# Designing a helical minibinder against a CUB domain

The starting design was a 74-residue minibinder, modelled with two helices laid against the loops of a CUB domain-containing protein from Ovalentaria. The target sequence may represent just one domain of that protein.

Target: LWLSINCNVVLTEAQGDFTSPCYPQKYPNSHTCKWTMQAPTGFIIQLSFLDFELEEAQDCMYDRVVVNTGSTESKFCGLTARGLTLNSTRNVMEVSFISDFSIQKKGFTVSFQHDLKQAVGMLL

Starting binder: QEEEKEEKIEKPITIVKHIGGNIISNVKKEAERRARRRGEHHLSRAEQIMVEMIEMAIMMIVKMIVKIIKIILQ

Co-folded model of the target and the binder:
Amino acid sequence: LWLSINCNVVLTEAQGDFTSPCYPQKYPNSHTCKWTMQAPTGFIIQLSFLDFELEEAQDCMYDRVVVNTGSTESKFCGLTARGLTLNSTRNVMEVSFISDFSIQKKGFTVSFQHDLKQAVGMLL
Amino acid sequence: QEEEKEEKIEKPITIVKHIGGNIISNVKKEAERRARRRGEHHLSRAEQIMVEMIEMAIMMIVKMIVKIIKIILQ
Repeated sequence: LWLSINCNVVLTEAQGDFTSPCYPQKYPNSHTCKWTMQAPTGFIIQLSFLDFELEEAQDCMYDRVVVNTGSTESKFCGLTARGLTLNSTRNVMEVSFISDFSIQKKGFTVSFQHDLKQAVGMLL
Repeated sequence: QEEEKEEKIEKPITIVKHIGGNIISNVKKEAERRARRRGEHHLSRAEQIMVEMIEMAIMMIVKMIVKIIKIILQ
């Protein structure tokens, strides 16, 4: 299946950050970006939204950020993801940003890092 | 000045999109209510297609109204 994506980024570093296009200026309309974070086997990814502002709508039907942790897929818009931290279940996490034809907001900034999935369990 | 002009255009666009979203939400809620009255937890395939077509039609109307607003208020 072919998707029209304006950017598609794979991130493998142990820690990093990314933003919506043009952050902190208003993001462009009709834009799609996808960030795929990949860690070594045995690690998970912890992701935090340091800032977040998108057009608010019912069911986030217009502008949205979609986070796939491996076990769940969650949509965010408006201010709902501001300050939120999410953990992946395995070594991959995906974030997608989709903007529709109108209404532009500041967007978002994310910080992520790799964490050892089973380090705590090994210390039993 | 430029920020104020953009805000004046943004308000009516936000209102039109909100109305469109409410209409689409109500269509989905009514379809789900009818399915529950039949003792079902999911829409039939025909109902799913109908709801999607209505949603697409409403979205096209919203896009057209937004385009008109931008032309009038530029």

Nothing here was measured: every structure and every outcome came from a structure prediction model.

On binder helix 1, E6 formed a salt bridge with target K26, E10 and I13 lay against target I103, and N22 hydrogen-bonded to target Q58. Binder K17 reached among target E55, Y62, D100, F101 and S102. On helix 2, binder M59 rested on target Y62, while binder V62, K63 and V66 gathered around target F101.

Each variant was built on the best design so far, called the parent, and compared with it. All swaps were in the binder.

## The contacts around target I103 and F101

E10F+K63R ranked worse than the parent. Binder E10 had lain against target I103 and binder K63 against target F101, but the model could not place the variant reliably. Phenylalanine removed a charge and added a rigid ring, while arginine kept a charge and broadened the tip. Either could have disturbed the fit.

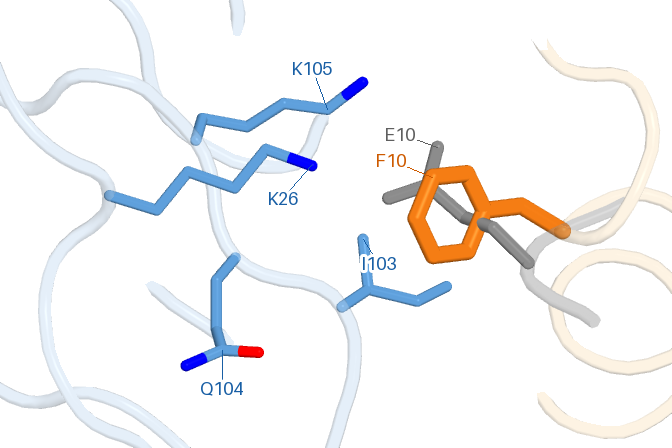
E10F beside target K26, I103, Q104 and K105, with the old side chain in gray, the new one in orange and target residues in blue. In every panel, a dashed line is a polar contact in that particular model; the text counts only contacts that most of the models share.

K17F was predicted to impair binding severely. The lysine had formed salt bridges with target E55 and D100, hydrogen-bonded to Y62 and S102, and fitted against the rings of Y62 and F101. No dependable binding arrangement emerged with phenylalanine. A ring can offer nonpolar surface, but it has no positive tip, which probably left the two acids without their partner.

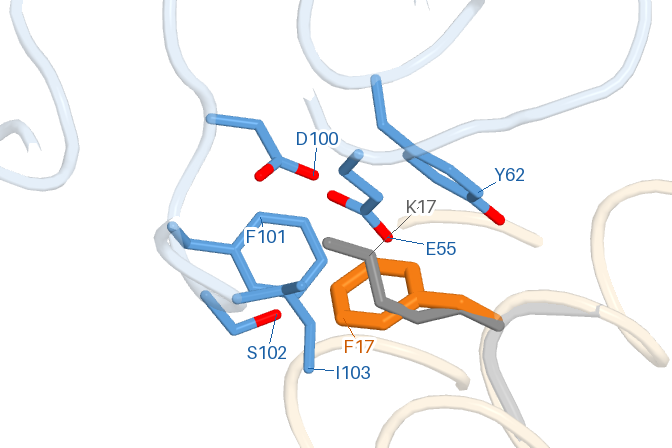
K17F laid onto the parent's pose, with target E55, Y62, D100, F101, S102 and I103.

E10D+V66M was much less likely to bind, by the model. Its position on the target was uncertain. Aspartate has one carbon less than glutamate to lay against target I103 and favors helices less, while methionine might have crowded target F101 where the compact valine had fitted. The two effects could not be separated.

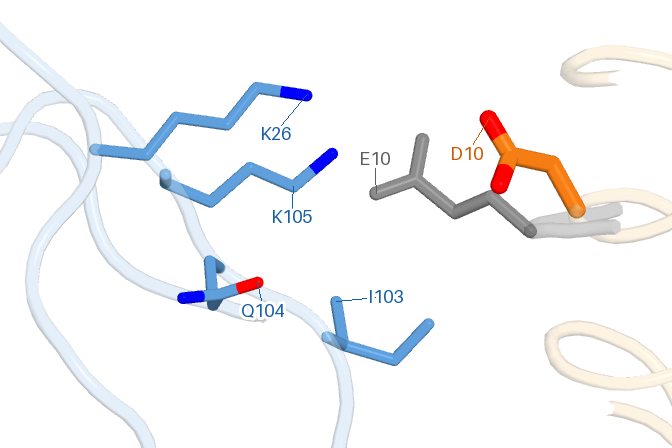
E10D laid onto the parent's pose, near target K26, I103, Q104 and K105.

V66D was predicted to destabilize the complex greatly. Binder V66 had made a nonpolar contact with target F101, and the variant found no convincing placement. Pressing a carboxylate against an aromatic ring strips away water with little in return, a likely reason for the loss.

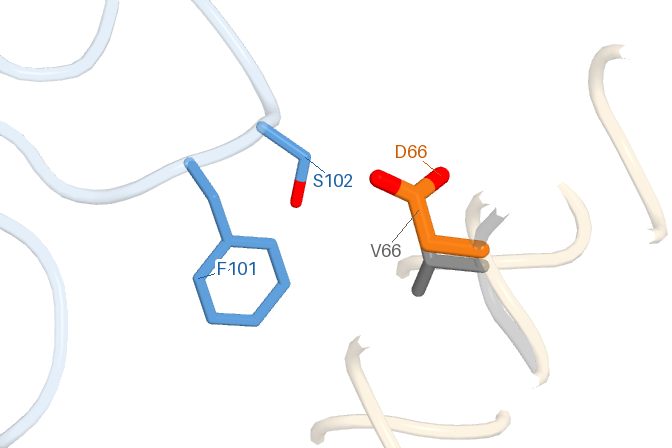
V66D laid onto the parent's pose, next to target F101 and S102.

## The edge at target K26

E6A ranked about level with the parent, which was retained. The salt bridge to target K26 disappeared, and alanine made no lasting contact in its place. The ion pair apparently contributed little, as is common at an interface edge where water competes for both charges.

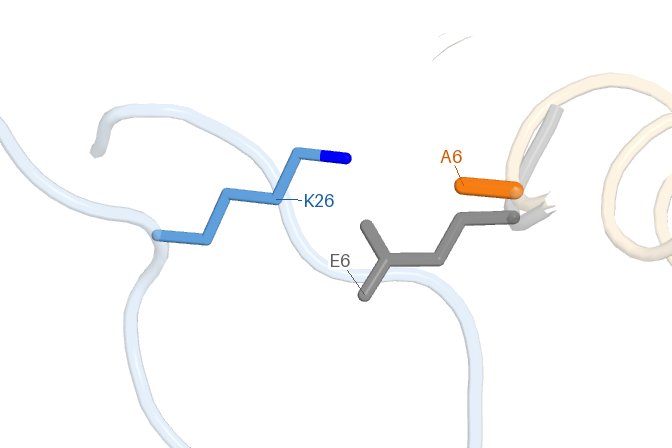
E6A and target K26.

## Around target Y62 and its neighbors

M59E was expected to reduce affinity sharply. Methionine had rested on target Y62, whereas the glutamate variant could not be positioned with confidence. The side chains have similar reach, so the likelier problem was a charge introduced into a nonpolar contact.

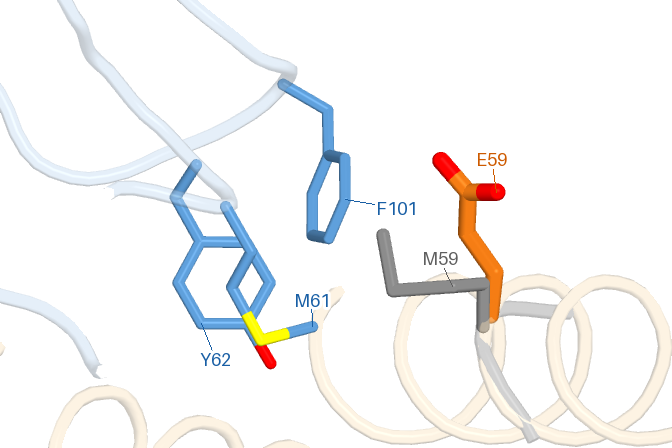
M59E laid onto the parent's pose, with target M61, Y62 and F101.

K17R+G20Q ranked far worse. Binder K17 had held its network of salt bridges and hydrogen bonds, and binder G20 had only grazed target Y62; after the swaps, the model settled on no clear arrangement. Arginine preserved the charge, but its wide, flat tip may not have suited a site fitted to lysine. Glutamine at position 20 could also have been responsible.

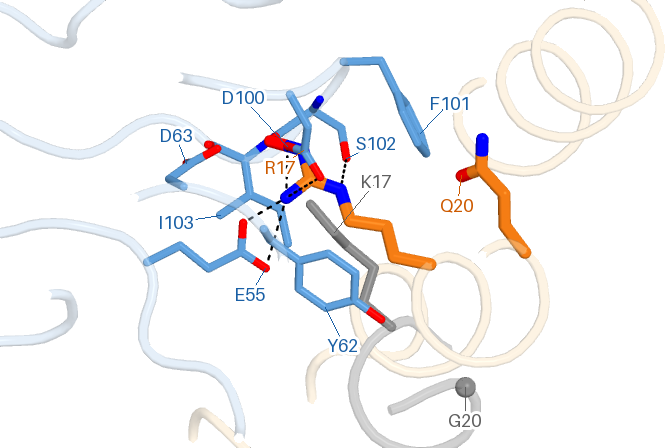
K17R+G20Q with target E55, Y62, D63, D100, F101, S102 and I103.

V62T was predicted to improve binding and became the new parent. Binder V62 had sat against target F101, while the threonine brushed both F101 and target Y62. Threonine keeps valine's branched shape but replaces a methyl with a hydroxyl. No new hydrogen bond to the target appeared, and these light contacts did not explain the gain.

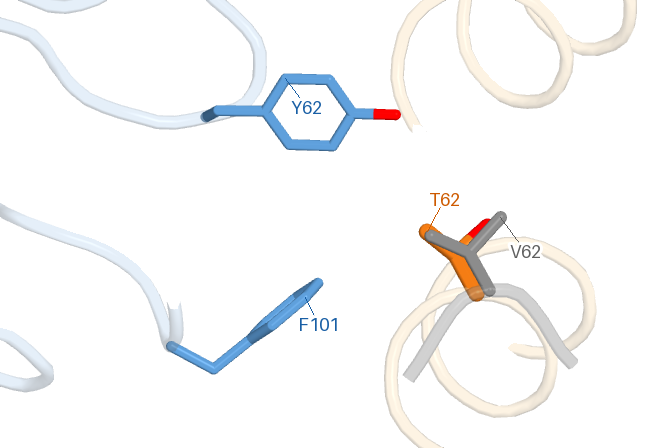
V62T beside target Y62 and F101.

## Helix 1 and the connecting loop

With I13Q, the binder was far less likely to bind, by the model. Binder I13 had met target I103 in a contact between two branched hydrocarbons, and without it the placement became unreliable. A polar amide was probably a poor substitute on that surface.

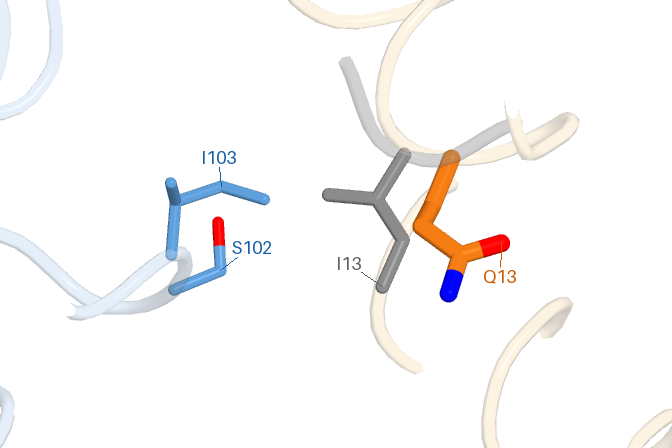
I13Q laid onto the parent's pose, near target S102 and I103.

R37E+L43P was predicted to destabilize the complex. Neither position, one in helix 1 and the other in the loop, had a persistent target contact before or after. Reversing a charge or constraining the backbone with proline might have affected the binder's own fold, but the interface offered no explanation.

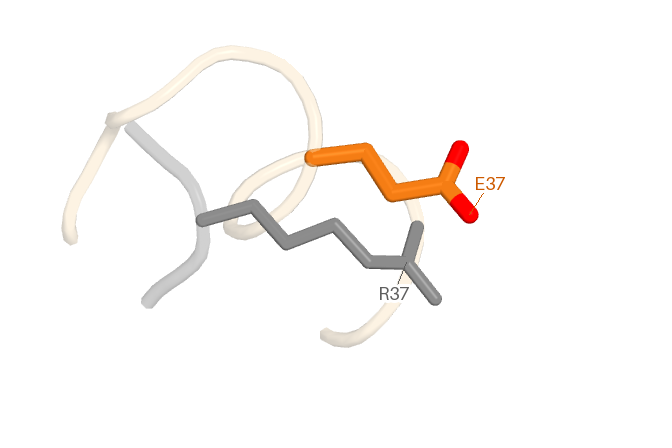
R37E, with no target residue close enough to be drawn.

K29R was expected to reduce affinity. Neither lysine nor arginine held a contact with the target from this helix 1 position, and the charge was unchanged, so the reason remained unclear.

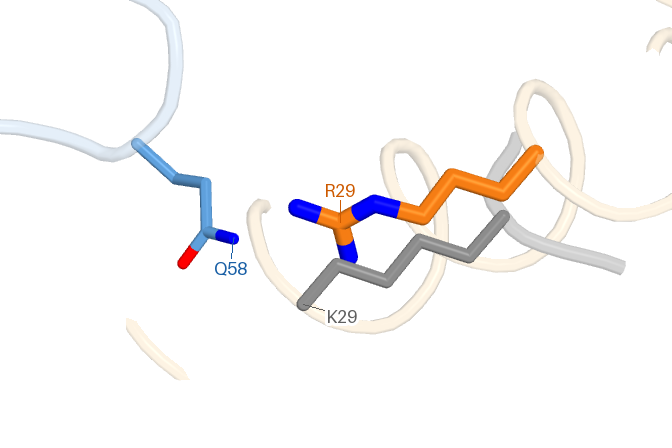
K29R and target Q58.

G20L+K29R was expected to enhance affinity, and both swaps were carried forward. Binder L20 only skimmed target Y62, as glycine had, and binder R29 now made slight contact with target Q58. Elsewhere, binder M59 gained a contact with target F101, while binder I24 lost one with target M61.

Because K29R alone had ranked worse on the same parent, adding leucine made the difference. Leucine favors helices much more than glycine and may have steadied helix 1 or shifted its seating. G20L was never tried alone, so whether it needed R29 stayed open.

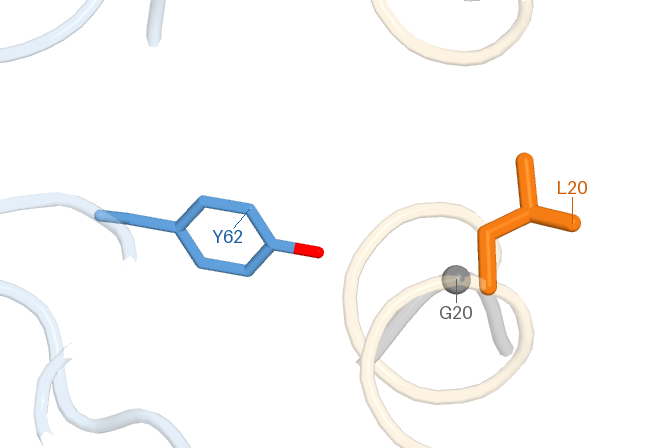
G20L next to target Y62.

## Helix 2 and target F101

A46G+T62V ranked below the parent. Binder position 46 stayed clear of the target, and position 62 lay against target F101 with either side chain. A salt bridge from binder E10 to target K105 was lost, as was a backbone hydrogen bond from binder G21 to target Y62. The result agreed with the earlier preference for threonine, though glycine could also have loosened helix 2.

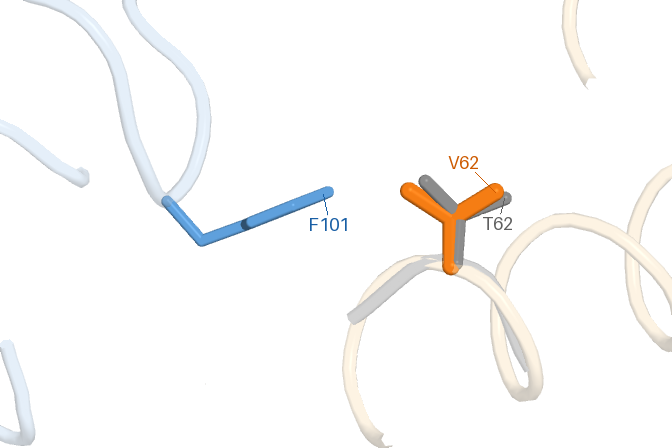
T62V beside target F101.

M59F+K63F was predicted to impair binding heavily. Binder M59 had touched both target Y62 and F101, but F59 kept only Y62. Binder F63 retained the F101 contact and also reached target W2. Meanwhile, binder K17 lost its contact with F101, and binder G21 its backbone hydrogen bond to Y62. Together, the two rigid rings may have displaced helix 1, costing more than the added contact supplied.

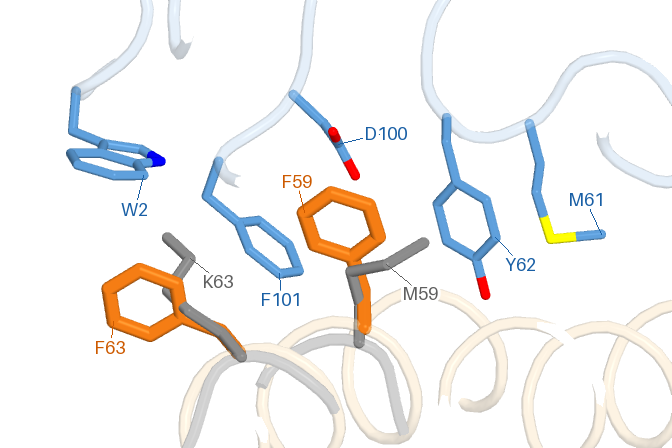
M59F+K63F with target W2, M61, Y62, D100 and F101.

## The target loop at Q58, D59 and M61

S25G was predicted to destabilize the complex substantially. Binder S25 had made only glancing contact with target Q58, D59 and M61, yet the glycine variant had no well-defined placement. Losing so little surface seemed insufficient as an explanation; added flexibility in helix 1 may have contributed.

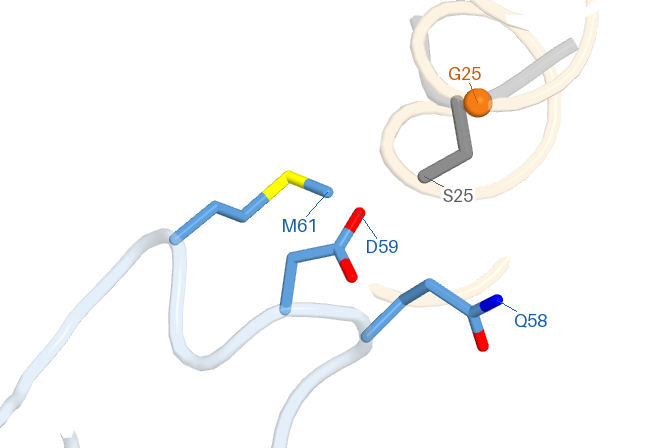
S25G laid onto the parent's pose, facing target Q58, D59 and M61.

Q1N+S25M was more likely to bind, by the model, and both swaps were kept. Binder position 1 had no stable target contact with either residue. Methionine at position 25 settled against target Q58, D59 and M61, which serine had scarcely reached. Its long, flexible side chain plausibly filled that space, and it also suits a helix, though no variant separated it from Q1N.

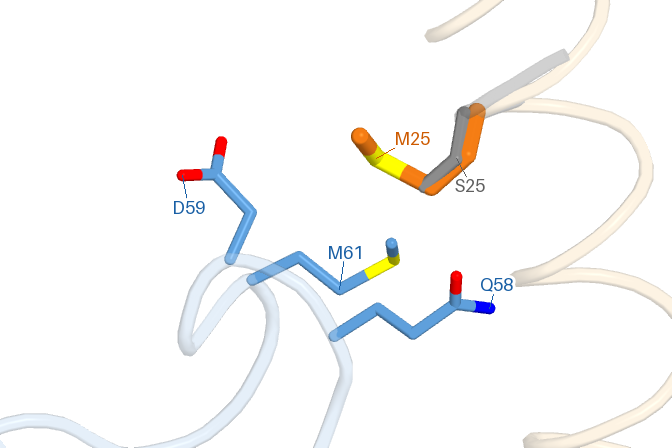
S25M with target Q58, D59 and M61.

## The complex as a whole

This last variant was the best overall. It carried Q1N+G20L+S25M+K29R+V62T and ranked far better than the starting design.

Final binder: NEEEKEEKIEKPITIVKHILGNIIMNVKREAERRARRRGEHHLSRAEQIMVEMIEMAIMMITKMIVKIIKIILQ

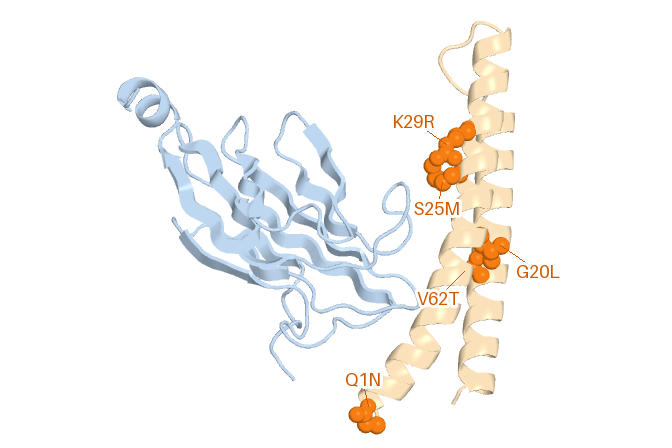
The final complex, with the target in pale blue, the binder in pale orange and the side chains that differ from the start as orange spheres.

The interface was confidently predicted, with the K17 network intact. Binder N22 and R29 both hydrogen-bonded to target Q58, and binder M59 lay against target M61 and Y62.

## What this target wants from a binder

The predictions favored lysine at binder position 17, where its tip met target E55, D100 and S102 and its chain ran between aromatic neighbors. Around it, they favored nonpolar contacts: binder I13 on target I103, M59 on target Y62, and V66 on target F101. Threonine was preferred to valine at binder position 62. Binder E10 and K63 were retained, although neither was tested alone, while the E6 salt bridge appeared dispensable.

Along helix 1, the best designs had leucine at position 20 together with arginine at 29, and the top one added methionine at 25, facing target Q58, D59 and M61. The predictions argued against replacing K17 with a ring, putting acids at 59 or 66, placing a polar amide at 13, installing phenylalanines at both 59 and 63, or introducing glycine at 25.